The binder covers a mostly helical surface of an HTH MarR-type domain-containing protein, where leucines, valines and phenylalanines lie among charged and polar side chains. The binder is a nanobody, and both chains are numbered sequentially, without an antibody numbering scheme.

Target: MEFILQHKSDALLRDSLGVGFGQVQIMQALHRSVPLSQRTVASKLYQTEANVSRQLQLLKKKGLVSITRNRKDKRLRETALTAKGQKVFQKCEKILSAQHKELLKLLDDREVKAFDRAVSHLLKAL

Starting nanobody: EVQLVESGGGLVQAGGSLRLFCAASGFTISDYETAWLRQAPGKRREWVALILIYGDTDYADSVKDRFTISRDNAKNTVSLQMNSLKPEDTAIYFCARLDLFGNPLWGQGTQVTVSS

Computed backbone of the complex, before any changes:
Amino acid sequence: MEFILQHKSDALLRDSLGVGFGQVQIMQALHRSVPLSQRTVASKLYQTEANVSRQLQLLKKKGLVSITRNRKDKRLRETALTAKGQKVFQKCEKILSAQHKELLKLLDDREVKAFDRAVSHLLKAL
Amino acid sequence: EVQLVESGGGLVQAGGSLRLFCAASGFTISDYETAWLRQAPGKRREWVALILIYGDTDYADSVKDRFTISRDNAKNTVSLQMNSLKPEDTAIYFCARLDLFGNPLWGQGTQVTVSS
Repeated sequence: MEFILQHKSDALLRDSLGVGFGQVQIMQALHRSVPLSQRTVASKLYQTEANVSRQLQLLKKKGLVSITRNRKDKRLRETALTAKGQKVFQKCEKILSAQHKELLKLLDDREVKAFDRAVSHLLKAL
Repeated sequence: EVQLVESGGGLVQAGGSLRLFCAASGFTISDYETAWLRQAPGKRREWVALILIYGDTDYADSVKDRFTISRDNAKNTVSLQMNSLKPEDTAIYFCARLDLFGNPLWGQGTQVTVSS
């Protein structure tokens, strides 16, 4: 179920806004955050620095992130969402919320209760 | 914009009561499980209370019978009623929910301070 939903979400996001699901996760980490290093973004998402670096360059080409030098060490790069990136991210959140609601319509009461139990364990571990 | 905003924190005497609110915008809160968590200075964050999609609730042992989580679908909010407060309840309180992919959404938190 999760894997199928990820593929559907990726397709909808790409078709509507030109970004993939993994790119949206990076944008989520940057949303309302101080500028972050690539290492910090990778740590927050449990991803490799190489993958994050590649995705950040793609997002930069789309005008959705900015990458600037750290003031104290100009060899270091920090990333933040641009104004365009903030607006695109907000639209992505609306799409994902609508998909969540549609999924709940497909589940019967027993299935929702099983989903509730699984999510409760995850929430307790935050 | 999709967000959670906590409110209702403040300073209260031990034994007193306080009600926290978690307001959702950009999504329907009843479509999601919602948790309250708290973090005291120098401590790890801990869960406090949960409300599930169908309304079932669960509580950490340390707050059981003193705290009550509830949801108001018309106002799109979740609240935490805190009674018989103790100094050890002093913390920043956060509400959170997960999407289907396990990505959390947090509020900024609201400070609760219980003086002895």

All structures and outcomes here come from computer prediction, and none has been checked by experiment. Each variant is built on and compared with the template, the best design so far, beginning with the starting nanobody.

How does Y54F in CDR2 rate: predicted to raise affinity, lower it or leave it alone? It is predicted to be neutral, so the template stays. The binder's Tyr54 hydrogen-bonds to the target's Asp109 and rests against Asp109, Val112 and Lys113. Phenylalanine loses that bond but keeps the packing and adds a backbone hydrogen bond to Asp116, suggesting that the hydroxyl is dispensable.

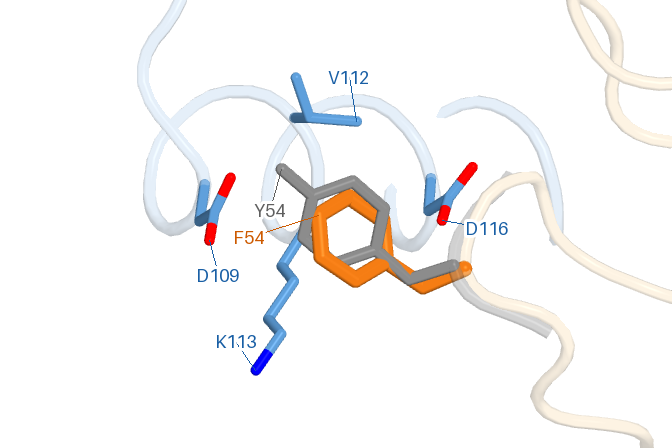
Y54F, with the old side chain in gray, the new one in orange and the target's Asp109, Val112, Lys113 and Asp116 in blue. In every panel, a dashed line is a polar contact in that particular model; some don't hold up in repeat predictions, and the text doesn't count them.

Could you say whether Y32W with F101W is favourable for predicted binding? No, it is strongly unfavourable and is discarded. In the template, Tyr32 of CDR1 touches the target's His100, and Phe101 of CDR3 lies against the target's Phe21 and Leu96. The variant has no reliable pose. Two tryptophans may be too bulky, but neither can be blamed individually.

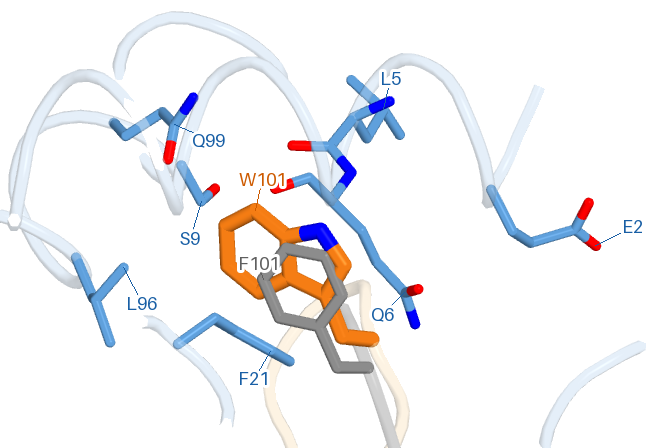
F101W amid target residues including Gln6, Phe21, Leu96 and Gln99.

Does the variant with I53T and A96K lose predicted affinity? Yes, a great deal, and the template stands. Ile53 in CDR2 contacts the target's Leu104, Val112, Phe115 and Asp116, while Ala96 in CDR3 grazes its Leu123 and Leu126. The variant cannot be placed with confidence. Both mutations bring polarity to largely greasy surroundings, a plausible cost.

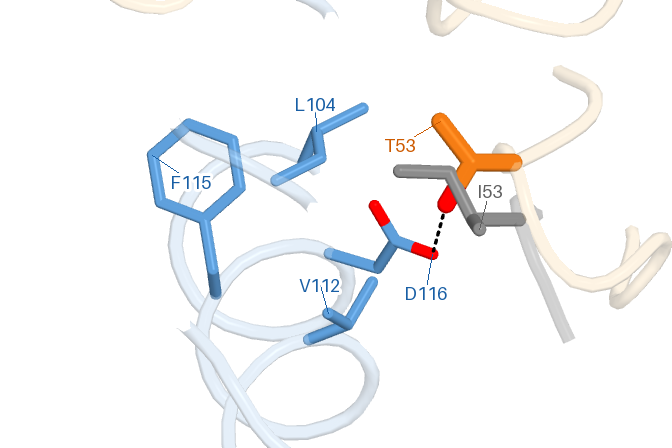
I53T beside the target's Leu104, Val112, Phe115 and Asp116.

If only predicted improvements are worth keeping, does G26T with I53L qualify? It doesn't; predicted binding is flat. Position 26 in CDR1 hardly reaches the target as either glycine or threonine. The binder's Leu53 keeps the target's Val112 and Asp116 but loses Leu104 and Phe115. A new salt bridge from the binder's Arg97 to the target's Glu93 may help compensate.

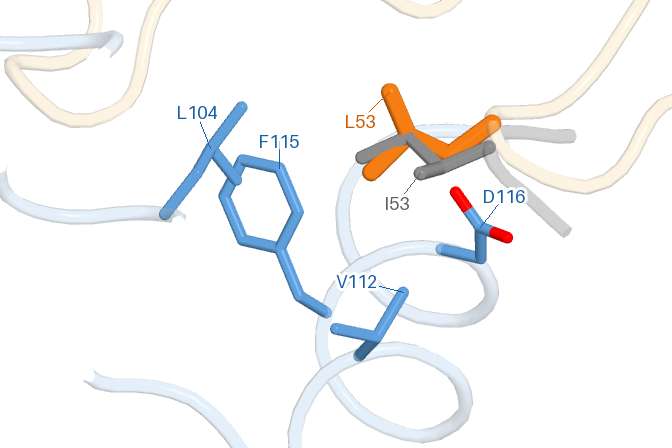
I53L with the target's Leu104, Val112, Phe115 and Asp116.

Is the variant with L52R and F101I predicted to outperform the template? Yes, and it becomes the new template, in a shifted pose. In CDR2, Leu52 packs only against the target's Asp116. Arginine also reaches Arg117 and hydrogen-bonds to Ser120, despite the like charges of Arg117 and Lys124 nearby. In CDR3, Ile101 retains phenylalanine's contacts with the target's Phe21 and Leu96, adding Gln99, His100 and a backbone hydrogen bond to Gln6. Either mutation, or both, could supply the gain.

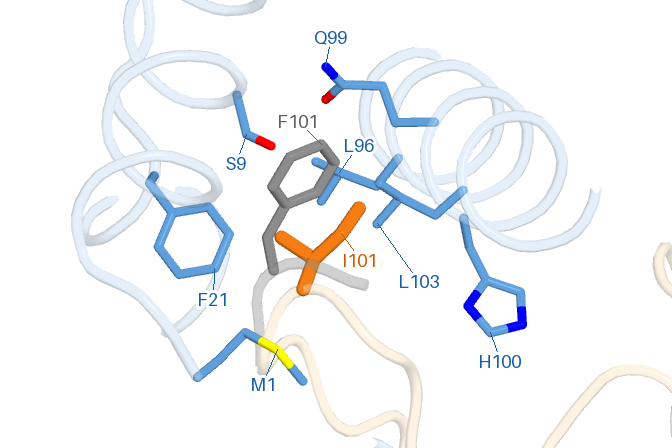
F101I, with the old binder laid onto the new pose, near the target's Phe21, Leu96, Gln99 and His100.

Which way does R52G with L100I move predicted affinity? Down, so neither is kept. Glycine gives up the binder's arginine contacts with the target's Asp116, Arg117 and Ser120, and the nanobody adopts a different pose. In CDR3, Leu100 sits against the target's His100, Leu103, Leu104 and Phe115, whereas isoleucine keeps a backbone bond to His100 but packs against Phe21, Val24, Gln28 and Leu96. The two mutations' effects cannot be separated.

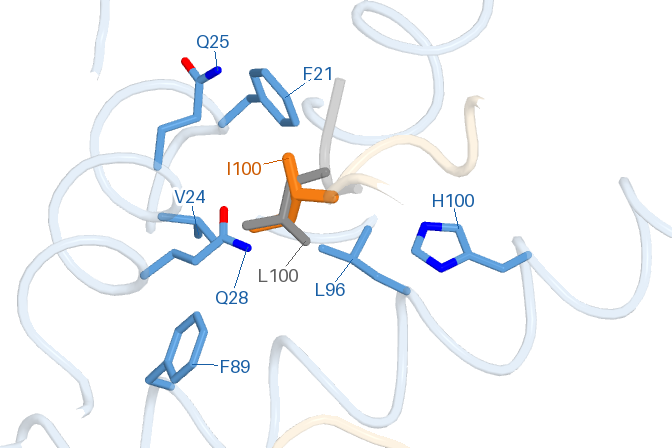
L100I, with the old binder laid onto the new pose, near the target's Phe21, Val24, Gln28, Leu96 and His100.

Would R52W be a favourable change in the model? No, it is unfavourable, and the binder keeps Arg52. Tryptophan still touches the target's Asp116 and Arg117 and hydrogen-bonds to Ser120, so the local contacts do little to explain the drop. One possibility is that a flexible, positive side chain better suits the neighbourhood of acidic Asp116.

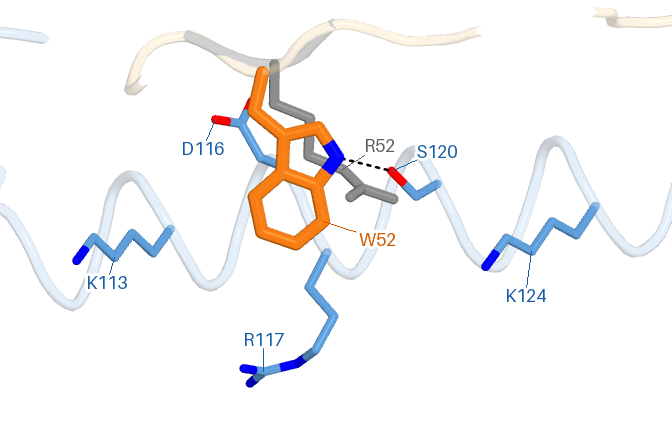
R52W near the target's Asp116, Arg117, Ser120 and Lys124.

Does P104I cost any predicted affinity? No, it is preserved, and the template is unchanged. Pro104 in CDR3 only brushes the target's Gln25 and Gln28, while isoleucine reaches its Leu126. The binder's neighbouring Asn103 gains a hydrogen bond to the target's Gln25, yet the extra contacts bring no clear benefit.

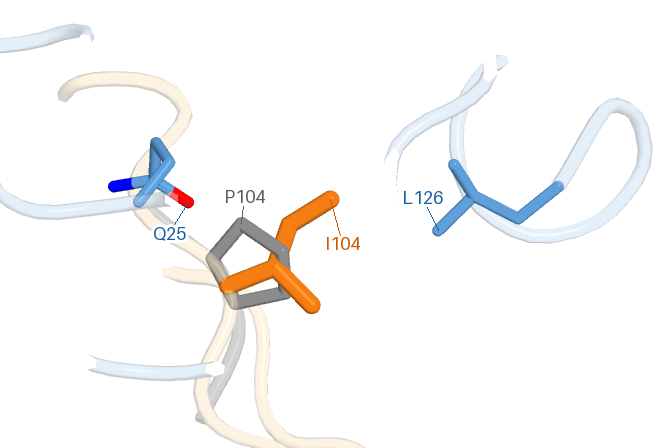
P104I with the target's Gln25 and Leu126.

Does E33W make the cut as a predicted improvement? It doesn't; the result is level, and the template stays. Glu33 in CDR1 touches the target's Ser120 and sits near the like charge of Asp116. Tryptophan hydrogen-bonds to that aspartate and packs against Val112, Phe115 and Val119. The chemistry looks better matched, but losses elsewhere, including the binder's Arg52 leaving the target's Arg117, may offset it.

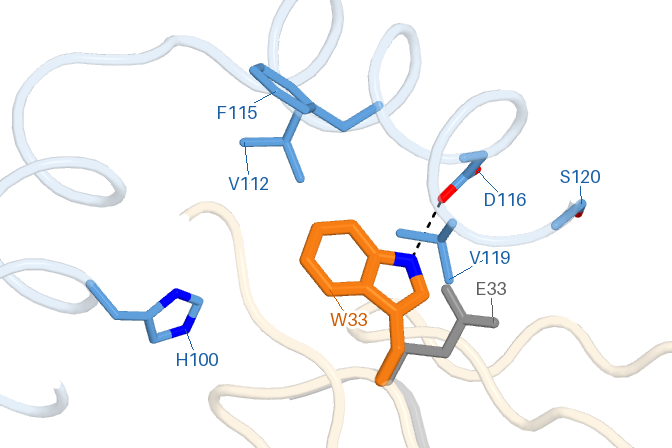
E33W among the target's Val112, Phe115, Asp116, Val119 and Ser120.

Is it fair to say that I53M with D99N beats the template in predicted binding? No, it underperforms and is dropped. The binder's Met53 adds contacts with the target's Leu104 and Val112 but loses isoleucine's backbone hydrogen bond to Asp116. In CDR3, Asn99 touches the target's His100 just as aspartate does. The lost bond or the lost charge could be responsible.

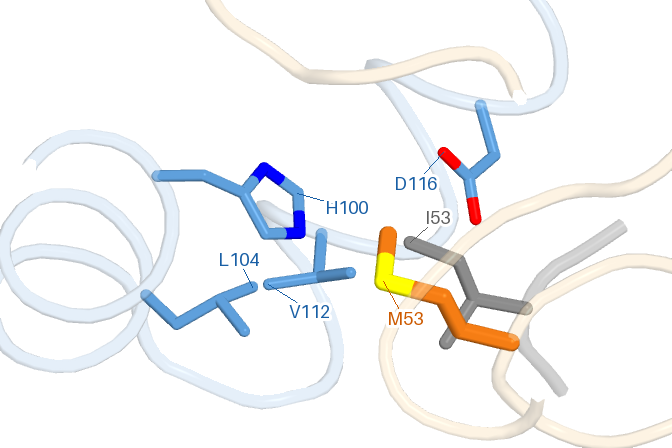
I53M beside the target's His100, Leu104, Val112 and Asp116.

How should L98I with L105I, both in CDR3, be classed? As reducing predicted affinity, so both leucines stay. The binder's Leu98 packs against the target's Val119 and Leu123, whereas isoleucine scarcely reaches Val119. Position 105 touches the target's Gln28 either way. The contacts point toward position 98, where branching nearer the backbone may spoil the fit, though the pair does not prove it.

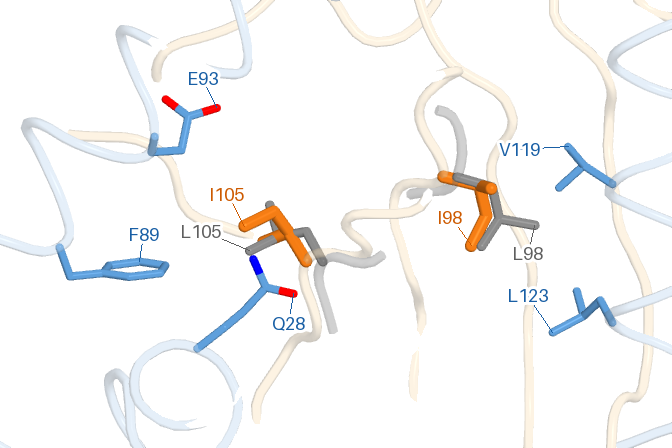
L105I and L98I with the target's Gln28, Glu93, Val119 and Leu123.

Might L100F be favourable for predicted binding? Yes, and it joins the template. The binder's Phe100 keeps leucine's backbone hydrogen bond to the target's His100 and its packing against His100, Leu103, Leu104 and Phe115, then extends to Leu107, Val112 and Asp116. This mutation comes alone, and the likely reason for its gain is that the ring fills a hydrophobic patch more completely.

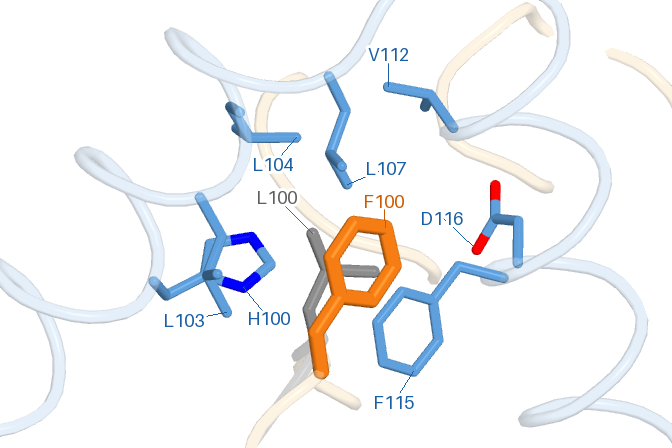
L100F among the target's His100, Leu103, Leu104, Leu107, Val112 and Phe115.

On this template, does Y54F lose predicted affinity? No, it holds steady, and tyrosine stays. The binder's ring still lies against the target's Asp109, Val112 and Lys113, and only the hydrogen bond to Asp109 disappears. That bond again seems to add little, perhaps because water can satisfy the aspartate equally well.

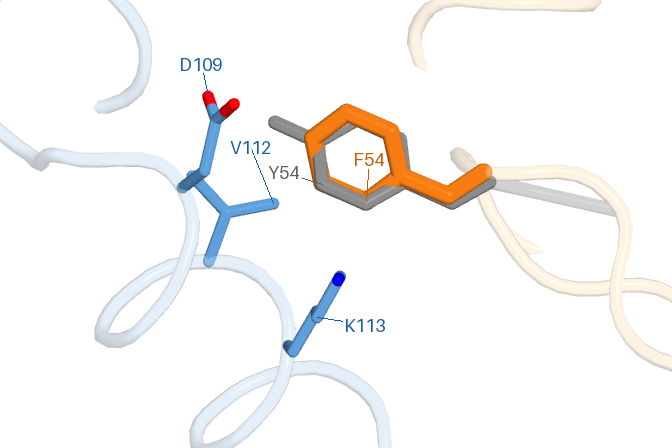
Y54F against the target's Asp109, Val112 and Lys113.

Does E33W with L105Y earn a place as a predicted improvement? It does; predicted binding goes up, and both enter the template. The binder's Trp33 trades glutamate's hydrogen bond to the target's Ser120 for one to Asp116, removes the charge repulsion and packs against Phe115 and Val119. The binder's Tyr105 keeps leucine's contact with the target's Gln28, adds Glu93 and hydrogen-bonds to His31. E33W alone is neutral on the earlier template, which hints at a role for tyrosine, but the background has also changed.

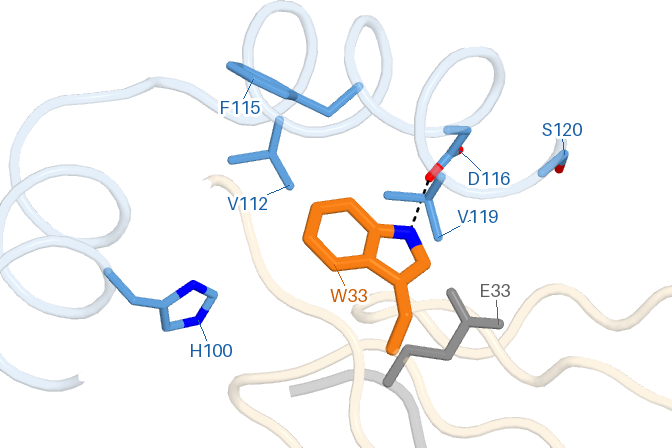
E33W with the target's Val112, Phe115, Asp116, Val119 and Ser120.

Is I101F, which restores the starting residue, predicted to surpass the template? No, it falls far short and is discarded. The binder's Ile101 packs against the target's Gln6, Phe21 and Leu96, with a backbone hydrogen bond to Gln6. Phenylalanine loses that bond and Leu96, touches Glu2, and leaves the nanobody in a different pose. Since the starting design accommodates this ring, the preference for isoleucine probably depends on the surrounding mutations.

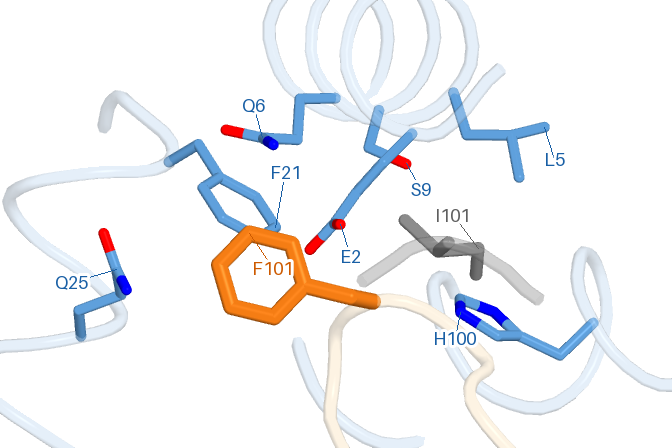
I101F near the target's Glu2, Gln6, Phe21 and His100.

Is D99G predicted to enhance affinity, reduce it or do neither? To reduce it, so the binder keeps Asp99. Aspartate rests against the target's His100, which glycine hardly touches, and the binder's Ile101 also loses the target's Leu96. Besides removing a contact, glycine may loosen CDR3.

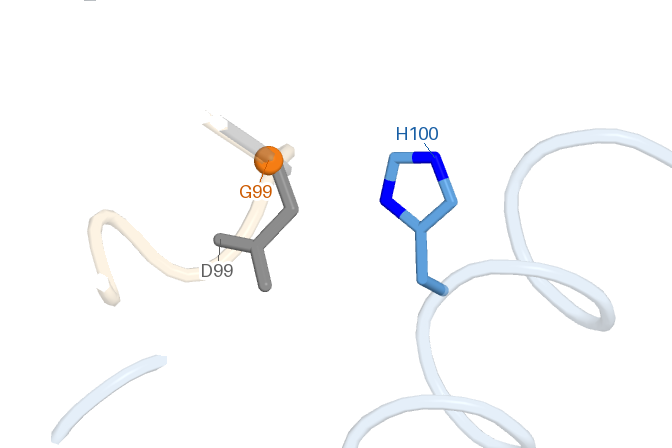
D99G beside the target's His100.

May I ask whether I101V with G102D is favourable in the model? No, it is very unfavourable, and the template stands. The binder's Ile101 and Gly102 both form backbone hydrogen bonds to the target's Gln6, and both bonds vanish as the pose shifts. Valine keeps the target's Leu96 and meets Gln99 and His100, but loses Phe21. Aspartate puts a charge against Leu96 and may restrict the loop's turn. Either mutation could do the damage.

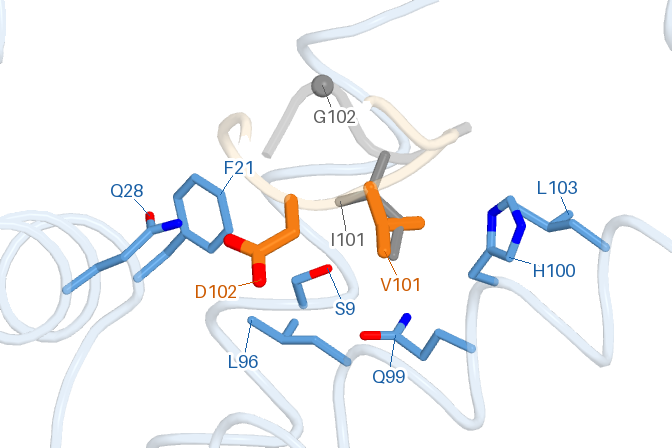
I101V and G102D near the target's Phe21, Leu96, Gln99 and His100.

Does the variant with Y54F and F100I give up predicted affinity? Yes, by a wide margin, and it is set aside. The binder's Phe54 keeps its packing and loses the bond to the target's Asp109, as before. The binder's Ile100 retains the target's His100, Leu103 and Phe115 but no longer reaches Leu104, Leu107 or Val112. With Y54F neutral on two earlier templates, the smaller side chain at position 100 is the likelier cause.

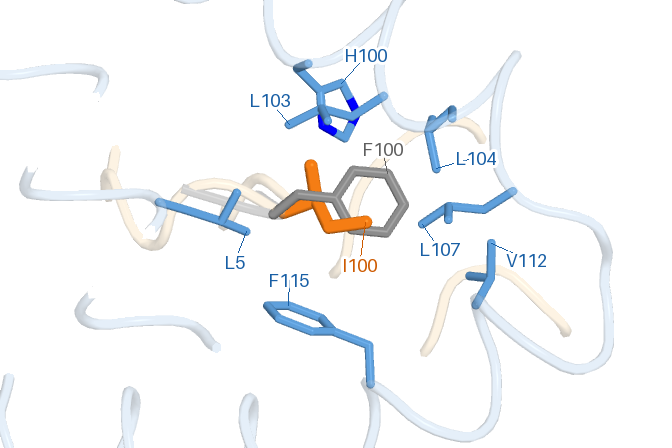
F100I among the target's His100, Leu103, Leu104, Leu107, Val112 and Phe115.

The best design overall carries E33W, L52R, L100F, F101I and L105Y. It is predicted to bind far better than the start, and its interface is modelled with confidence.

Final nanobody: EVQLVESGGGLVQAGGSLRLFCAASGFTISDYWTAWLRQAPGKRREWVALIRIYGDTDYADSVKDRFTISRDNAKNTVSLQMNSLKPEDTAIYFCARLDFIGNPYWGQGTQVTVSS

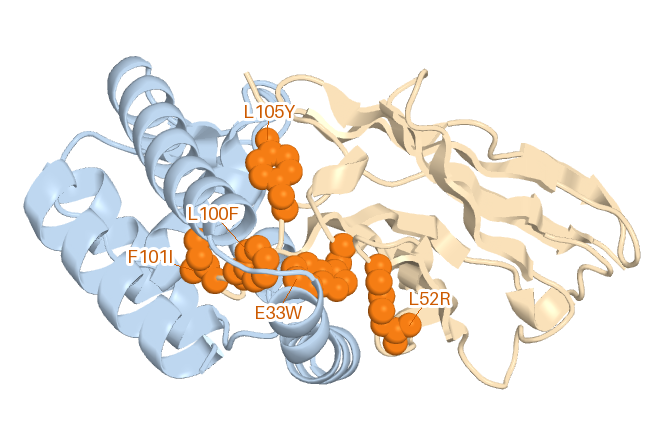
The whole final complex, with the target in pale blue, the binder in pale orange and side chains that differ from the start as orange spheres.

What, then, does this target want from a binder? The predictions favour close hydrophobic packing, led by CDR3. The clearest case is phenylalanine at binder position 100, spanning the target's Leu103, Leu104, Leu107, Val112 and Phe115. In the final setting they also favour isoleucine at binder position 101 against the target's Phe21 and Leu96, with Gly102 beside it and both backbones bonded to the target's Gln6. The binder's Asp99 is worth keeping against the target's His100, and probably its Leu98 against Val119 and Leu123.

At the more polar sites, the predictions prefer arginine to tryptophan at binder position 52, where it ends up in a salt bridge with the target's Asp116. They support Trp33 and Tyr105 as a pair, each combining packing with a hydrogen bond. Binder position 54 accepts tyrosine or phenylalanine, and position 104 tolerates isoleucine as well as proline.

The predictions argue against shrinking the binder's Phe100, returning a ring to position 101 in the final design, or placing glycine at 99. On the weaker evidence of paired mutations, they also discourage polar or charged residues at binder positions 53, 96 and 102. Extra contacts alone do not guarantee better predicted binding.